# Fitting a nanobody to a mixed acidic and hydrophobic site on an Aha1-like protein

A surface that mixes carboxylates with aromatic and aliphatic side chains makes conflicting demands on a binder. Nonpolar groups gain from burial, whereas charged groups give up water only at a cost, unless a partner replaces it. Such a site was the subject here, on an actinomycete protein containing an Activator of Hsp90 ATPase homologue 1/2-like C-terminal domain.

Target sequence: MPHPFEIREDITVEATPDQVWEAIATGPGISSWFLGRTEVEPAEGGRVRIEMPDWSSEATVTAWKPGRHFAYREDENPDGTFMALEYHVEGNGSSTVVRFVHSGFLGDDWEDEYDALTQGDRMYLEKLGVYLKHFAGRTATFTLFETRENIPRERAWNALRTVTGLGETVSVGDKARITVDGLAPAEGVIDFARLPHWVGVTTDDGFYAFMHAQDSVVIEYSGFGDVDGPAIERAWQSWLTTTFA

Starting nanobody: QVQLVESGGGLVQAGGSLRLSCAASRRGFYILSTAWFRQAPGKEREFVAKIRWISGSTTYGDSVKGRFTISRDKGKNTVYLQMDSLKPEDTAVYYCAAKMRNFGGQLGKRYDYWGQGTQVTVSS

Backbone model:
């Protein structure tokens, strides 16, 4: 019944192994580029807890070799499904390879779930890269995860291009200007892109990921310093509601 | 915070029809699939029908195949169960359940969300 899966991705980041370790193996680090708020007990057998508004997850650290190897496994669900993540950190000096494995068992709807996980894992590793490049050592003071389901891809990107000031083609290094009611305009730069899947925009205060996957618009943001989180949340919630009414 | 809400249950004569609805309490809720289950007094919960949200593909329990139809309306974010040729054996509390989609998280998790149930009674 449960279906095994495995996703492997490697990235090279402009950061030291110690900076990478802080980002992937500490609660404050993980919370700055990944979904939700994460807490990590730093030892094999320690707990990993991830908290989102609508769900939470707990996992157990299965490998803990500081600066080199971190792995953890989600508690098994009643249907025998679970996920596990593993990081290997390799490098010396200012350039580090992060080898990532995401594996486990999915349920009866595994084909759709696997496709979403594959795209999302690539996107989150891009976010890790942006975090390490521009915000390493800092902890996000606010994170955003807002979605709107059942939006066709073309409609989604027409709206997203408008709110970011981007054209139909996008290259890393292009300028972006985020204009959403309720917030001051934010100047940004494209740091990663894979259309028609996602675009990452880095601003002075943080970074966004704009995504369309499986008929859903997704907006993620990590903010640093004195950002007005409630205002950002209200603005994007309102934008999704009015734009896709 | 997300709740599933069933509606459309009631009393119906054998051979009749009912349509059940299942809706999430808010938007932005990721649905991988929605299923209907039923439970008669003193019996174990029985699978009725499932629909995968994106593809629209469906699966039916043997006892209802050919009589029940599951569908979804993406615009209304609602799943329906059309129950035709109802029999007294179909009498049960009907529950909708949804599995949340993992949206590419580093650590995903699965939720099974359940509604409170709606009573369907089929009289002879």
């Amino acid at each position: 019944m449960p279906h095994p899966f495995e996703i492997r991705e490697d990235i090279t980041v402009e950061a030291t192994p110690d900076q990478v370790w802080e980002a992937i193996a500490t609660g404050p680090g993980i919370s700055s580029w990944f979904l939700g708020r994460t807490e990590v007990e730093p030892a094999e057998g320690g707990r990993v807890r991830i908290e989102m508004p609508d769900w939470s997850s707990e996992a157990t650290v299965t490998a803990w070799k500081p600066g080199r190897h971190f792995a953890y496994r989600e508690d098994e669900n009643p249907d025998g499904t679970f996920m596990a993540l593993e990081y290997h950190v390799e490098g010396n000096g200012s350039s580090t390879v992060v080898r990532f494995v995401h594996s486990g068992f999915l349920g009866d709807d595994w084909e759709d779930e696997y496709d979403a996980l594959t795209q999302g894992d690539r996107m989150y590793l891009e976010k890790l890269g942006v975090y390490l490049k521009h915000f390493a050592g800092r902890t996000a003071t606010f994170t955003l995860f807002e979605t709107r389901e059942n939006i066709p891809r073309e409609r989604a990107w027409n709206a997203l291009r408008t709110v970011t000031g981007l054209g139909e083609t996008v290259s890393v290094g292009d300028k972006a200007r985020i204009t959403v009611d309720g917030l001051a305009p934010a100047e940004g730069v494209i740091d990663f892109a894979r259309l028609p899947h996602w675009v990452g925009v880095t601003t002075d205060d943080g970074f966004y990921a704009f995504m369309h996957a499986q008929d859903s618009v997704v907006i993620e943001y990590s903010g640093f310093g004195d950002v007005d989180g409630p205002a950002i949340e209200r603005a994007w919630q309102s934008w999704l509601t009015t734009t896709f009414a | 915070q997300v709740q599933l809400v069933e509606s459309g249950g009631g009393l119906v004569q054998a051979g009749g029809s009912l349509r059940l609805s299942c809706a999430a309490s808010r938007r932005g809720f990721y649905i991988l699939s929605t299923a209907w289950f039923r439970q008669a007094p003193g019996k174990e919960r029985e699978f009725v029908a499932k629909i995968r949200w994106i593809s629209g593909s469906t699966t039916y329990g043997d006892s209802v195949k050919g009589r029940f139809t599951i569908s979804r309306d993406k615009g209304k974010n609602t799943v329906y169960l059309q129950m035709d040729s109802l029999k007294p054996e179909d009498t049960a509390v009907y529950y909708c359940a949804a599995k949340m989609r993992n949206f590419g998280g580093q650590l995903g998790k699965r939720y099974d969300y359940w509604g409170q149930g709606t009573q369907v009674t089929v009289s002879s």

Nothing was measured at the bench: all structures and all effects on binding were computed. Residues are numbered sequentially along each chain, not by an antibody convention. At each step a script mutated the current lead, the best nanobody so far, and the variant was compared with it.

## CDR3 and its neighbouring loops

The first step put methionine in place of the binder's Gln106, a CDR3 residue that only grazed the target's Phe34, His102 and Tyr124. The mutation was predicted to be deleterious, and the starting design stayed. The variant could not be placed reliably on the target, so no contacts were available to explain the loss.

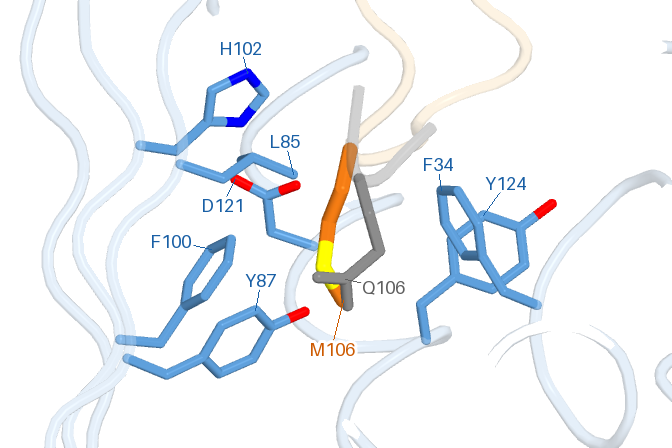
Methionine in place of Gln106 near target Phe34, His102 and Tyr124, with the old side chain gray, the new one orange and target residues blue. Here and below, any dashes link polar atoms that lie close in one sampled model; some don't hold up in repeat predictions, and the text doesn't count them.

The second step introduced arginine in place of the adjacent Gly105, which lightly touched target Phe34, His102, Leu117, Asp121 and Tyr124. This was predicted to destabilize the complex severely. The binding geometry became uncertain, but a long, charged side chain may have been hard to accommodate in this enclosed, largely nonpolar spot.

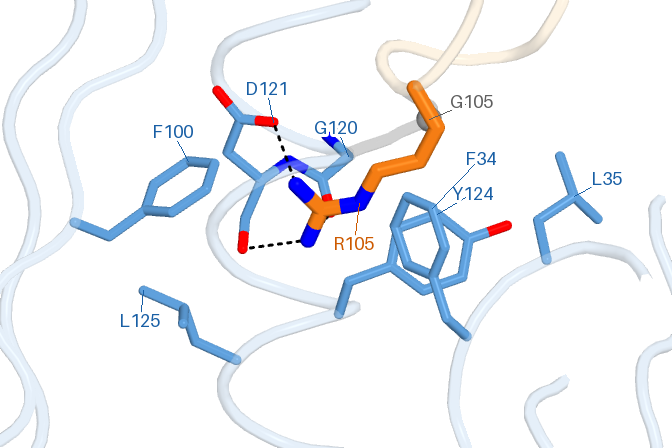
Arginine in place of Gly105, with target Phe34, Phe100, Asp121 and Tyr124.

Next came isoleucine in place of both Leu32 in CDR1 and Leu107 in CDR3, with arginine in place of Tyr113. Leu32 had rested against target Asp109, Leu107 against target Ile50, Tyr72, Glu74, Met83 and Leu85, and Tyr113 had hydrogen-bonded to the backbone of target Asp54. The predicted effect was strongly negative, and no dependable model emerged. Branching near the backbone might have spoiled the fit at position 107, although none of the mutations was isolated.

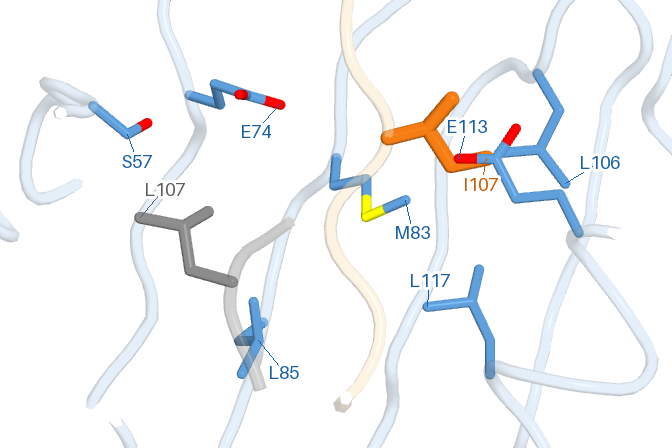
Isoleucine in place of Leu107, with the variant overlaid on the earlier pose and target Glu74, Met83 and Leu85 drawn.

The fourth step combined aspartate in place of Tyr30, a CDR1 residue lying on target Phe145 and Thr147, with tyrosine in place of the loosely engaged Gln106. The modelled interaction became much weaker, and the nanobody's position was unresolved. A carboxylate would plausibly be a poor substitute for a ring on that nonpolar patch, but the tyrosine could also have been responsible.

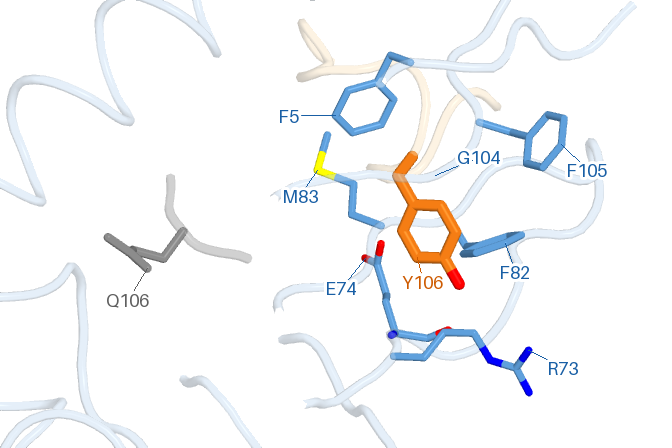
Tyrosine in place of Gln106, with the variant overlaid on the earlier pose and target Glu74, Phe82 and Met83 drawn.

In the fifth step, lysine in place of Ser33, which hydrogen-bonded to target Asp109, accompanied valine in place of both Gln106, near target Phe34, and Leu107, against target Leu85. The combination was predicted to be highly deleterious and yielded no trustworthy geometry. The shorter valines may have left space unfilled, or lysine may have been too long for the serine's position. The starting design remained the current lead.

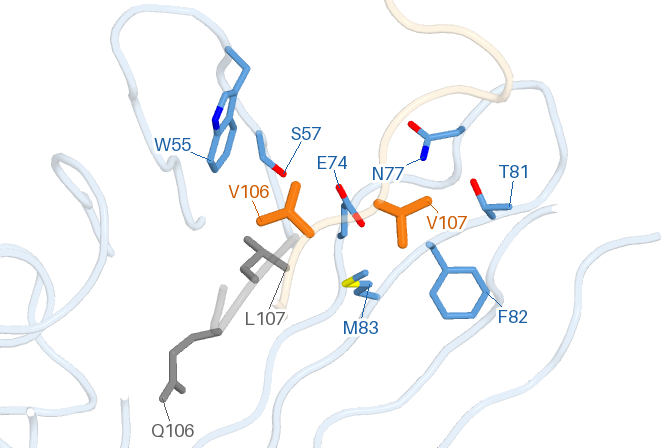
Valines in place of Gln106 and Leu107, with the variant overlaid on the earlier pose and target Trp55, Glu74 and Met83 drawn.

## CDR1, CDR2 and the edge of the target's sheet

The sixth step placed alanine at the binder's Gly28, whose backbone hydrogen-bonded to target Glu149, and tyrosine at Met100, which leaned on target Trp55. Together they were predicted to destabilize the complex greatly. With no credible pose, a loss of CDR1 flexibility could not be distinguished from crowding by the new ring.

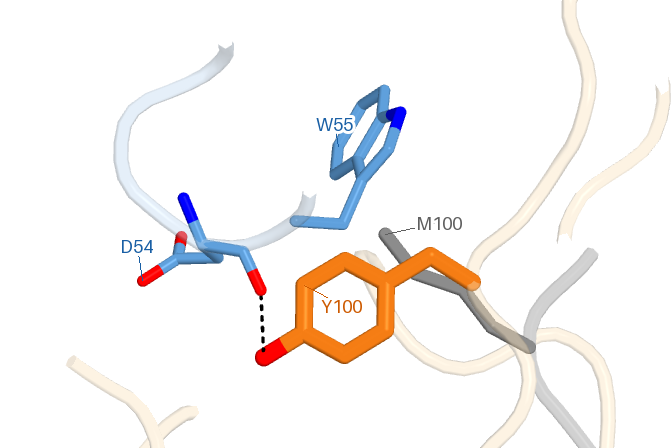
Tyrosine in place of Met100, beside target Asp54 and Trp55.

Serine in place of Ile54 followed, at a CDR2 position that contacted target Gln214 and Asp215. The predicted effect was negative. The variant's placement was doubtful, and the loss of nonpolar surface against this target loop was only a possible cause.

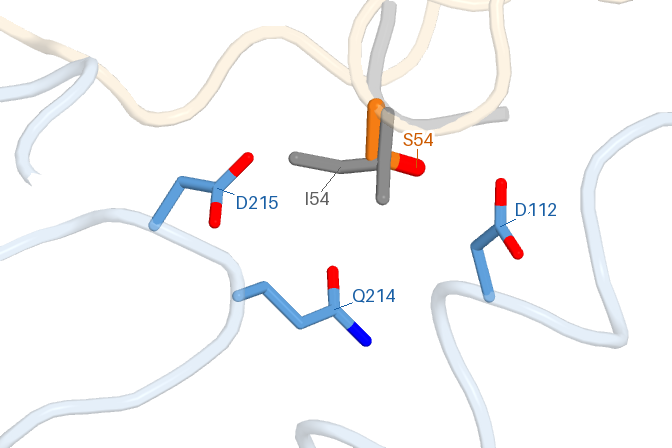
Serine in place of Ile54, with the variant overlaid on the earlier pose and target Asp112, Gln214 and Asp215 drawn.

The eighth step brought lysine in place of Gly28, valine in place of Ile54 and leucine in place of Phe103. The original residues had met target Glu149, the Gln214 loop and Val218, respectively. The modelled interaction weakened sharply, again without an interpretable pose. Both variants lacking Gly28 had now fared badly, but each carried other mutations, so a need for glycine remained unproven.

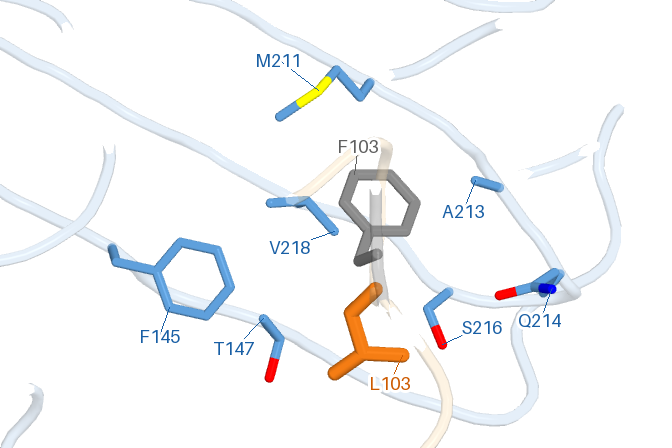
Leucine in place of Phe103, among target Phe145, Met211 and Val218.

The ninth step tested tryptophan in place of Tyr30, the ring lying on target Phe145 and Thr147. It was predicted to stabilize the complex, and the variant became the current lead. The indole kept contact with target Phe145 and reached Met52 and Trp55. This broader nonpolar contact apparently outweighed the loss of hydrogen bonds from the binder's Arg101 to target Gln214 and Ser216.

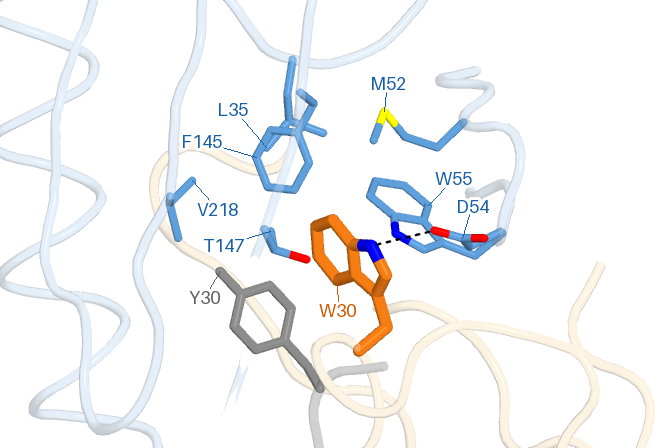
Tryptophan in place of Tyr30, with target Met52, Trp55 and Phe145.

## The pocket around target Phe34

The tenth step returned to methionine in place of Gln106, which in the Trp30 lead rested on target Phe34. This time the mutation was predicted to be neutral, and it was not retained. Methionine simply reproduced the Phe34 contact. Elsewhere, the binder's Tyr111 met target Trp55, while Arg26 lost its salt bridge to target Asp54 and Phe103 left target Val218, changes that may have cancelled out.

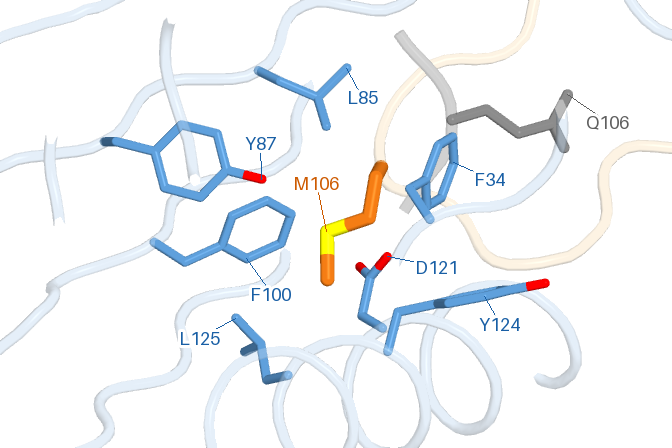
Methionine in place of Gln106 in the Trp30 background, with target Phe34, Leu85 and Tyr124.

The eleventh step paired aspartate in place of Asn102 with leucine in place of Gly105. Asn102 had contacted target Met83 and Leu117 and hydrogen-bonded to Glu113, while the Gly105 backbone bonded to target Asp121. The pair was predicted to be deleterious and was discarded. Leucine preserved the backbone bond and nestled among target Trp33, Phe34, Phe100 and Tyr124, so the pocket could admit a nonpolar side chain. However, aspartate put a negative charge beside target Glu113, and the binder's Phe103 traded target Phe145 and Val218 for Leu35. Either cost could have outweighed the added burial.

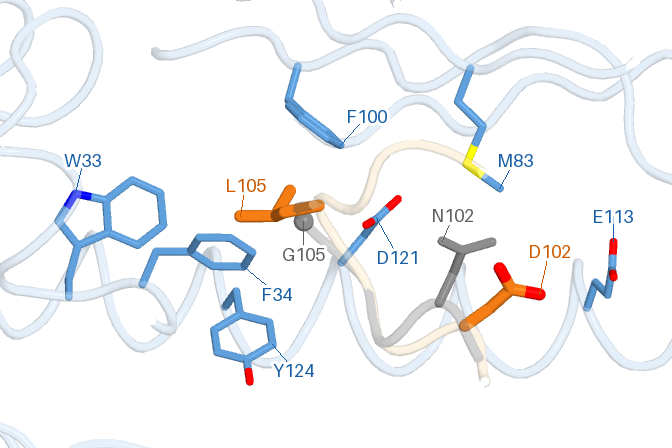
Leucine in place of Gly105 and aspartate in place of Asn102, with target Trp33, Phe34, Glu113 and Tyr124.

The twelfth step introduced isoleucine in place of Trp30, proline in place of Asn102 and methionine in place of Gln106. These positions had contacted, in turn, the target's Met52, Trp55 and Phe145; its Met83, Glu113 and Leu117; and its Phe34. The modelled interaction grew stronger, and all three mutations passed into the current lead. The nanobody shifted on the target, bringing Ile30 against target Gln214, and Pro102 and Phe29 against target Trp55. Met106 now sank among target Phe34, Leu85, Phe100, Asp121, Tyr124 and Leu125, a setting suited to a flexible nonpolar chain. Since methionine alone had never helped, any benefit from it probably depended on the accompanying mutations and the new orientation.

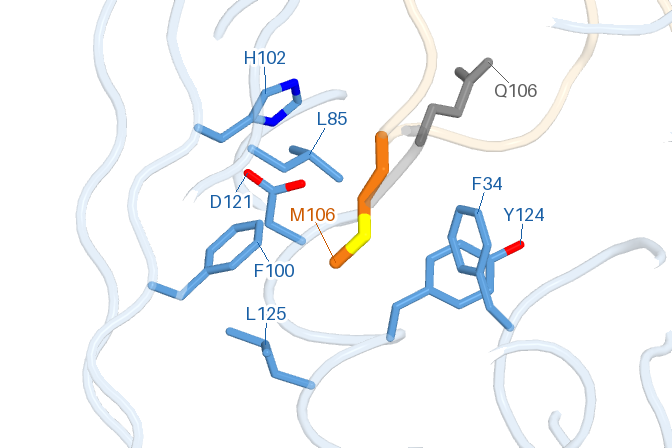
Methionine in place of Gln106, surrounded by target Phe34, Leu85, Phe100, Tyr124 and Leu125.

## The acidic rim and target Trp55

The thirteenth step combined alanine in place of Lys50, a CDR2 residue then salt-bridged to target Asp108, with serine in place of Pro102, which lay on target Trp55. The predicted effect was negative, leaving the current lead unchanged. Serine still reached Trp55, but alanine made no lasting contact, and the binder's Arg52 and Lys99 lost their respective contacts with target Asp109 and Asp79. Poorer charge pairing or a looser CDR3 could have accounted for the decline.

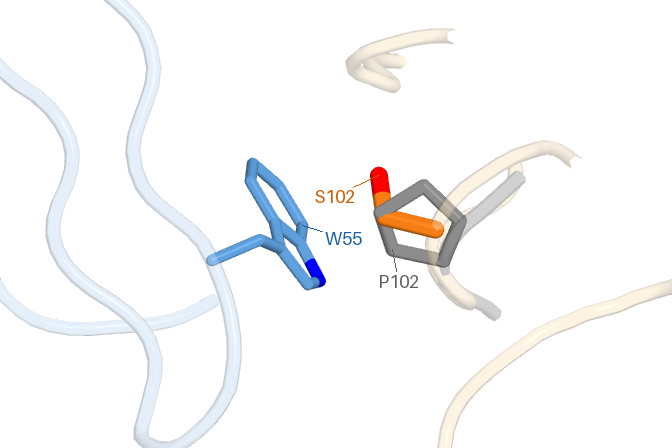
Serine in place of Pro102, beside target Trp55.

The fourteenth step put threonine in place of Ile54, by now only brushing target Gln214, and arginine in place of Tyr111, which rested on target Trp55. The pair was predicted to be beneficial and was kept. Both new side chains made only glancing contacts, Thr54 with target Asp112 and Gln214, and Arg111 with target Trp55 and Ser56. Nearby, the binder's Ile31 gained a backbone hydrogen bond to target Gln214, Leu32 met target Asp112 and Ser33 bonded to target Asp109, although the salt bridges to target Asp108 and Asp79 from Lys50 and Lys99 were lost. The direct contacts did not explain the gain, which may have reflected a resettled CDR1 or added positive charge near an acidic surface.

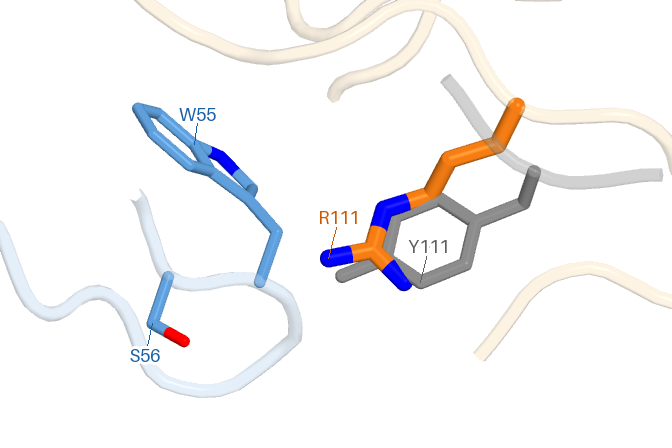
Arginine in place of Tyr111, near target Trp55 and Ser56.

## The assembled interface

This variant was the best overall, carrying Ile30, Thr54, Pro102, Met106 and Arg111. Its interface was modelled with confidence, and its predicted interaction was far stronger than that of the starting design.

Final nanobody: QVQLVESGGGLVQAGGSLRLSCAASRRGFIILSTAWFRQAPGKEREFVAKIRWTSGSTTYGDSVKGRFTISRDKGKNTVYLQMDSLKPEDTAVYYCAAKMRPFGGMLGKRRDYWGQGTQVTVSS

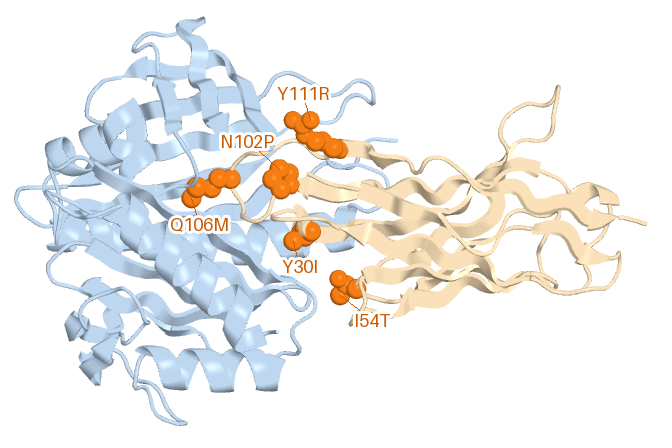
The whole final complex, with the target pale blue, the binder pale orange and the side chains that differ from the start as orange spheres.

## What the target asks of a binder

The predictions favored a nonpolar CDR3 anchor. Binder Met106 filled the pocket of target Trp33, Phe34, Leu85, Phe100, Tyr124 and Leu125, with its backbone bonded to target His102 and Asp121. Beside it, Leu107 covered target Ile50, Tyr72 and Leu85, and Phe103 covered target Phe145, Met211 and Val218. Binder Phe29 and Pro102 lay against target Trp55. Position 30 suited a hydrophobic residue, tryptophan or isoleucine depending on the pose.

Around this core, the models favored cations and hydrogen-bond donors. Binder Arg26 paired with target Glu149, Lys50 and Arg52 with Asp109, Arg101 with Glu113 and Arg110 with Asp79, while binder Ser33 bonded to target Asp109.

The predictions most directly disfavored arginine at binder position 105 and, in the starting design, serine at 54 or methionine at 106 on its own. Weaker evidence, from combined mutations, argued against aspartate at 30 or 102, β-branched residues at 107, and removal of Gly28, Lys50 or Phe103. Above all, the models favored choosing the pocket residue together with positions 30 and 102, since the same methionine appeared in deleterious, neutral and beneficial variants.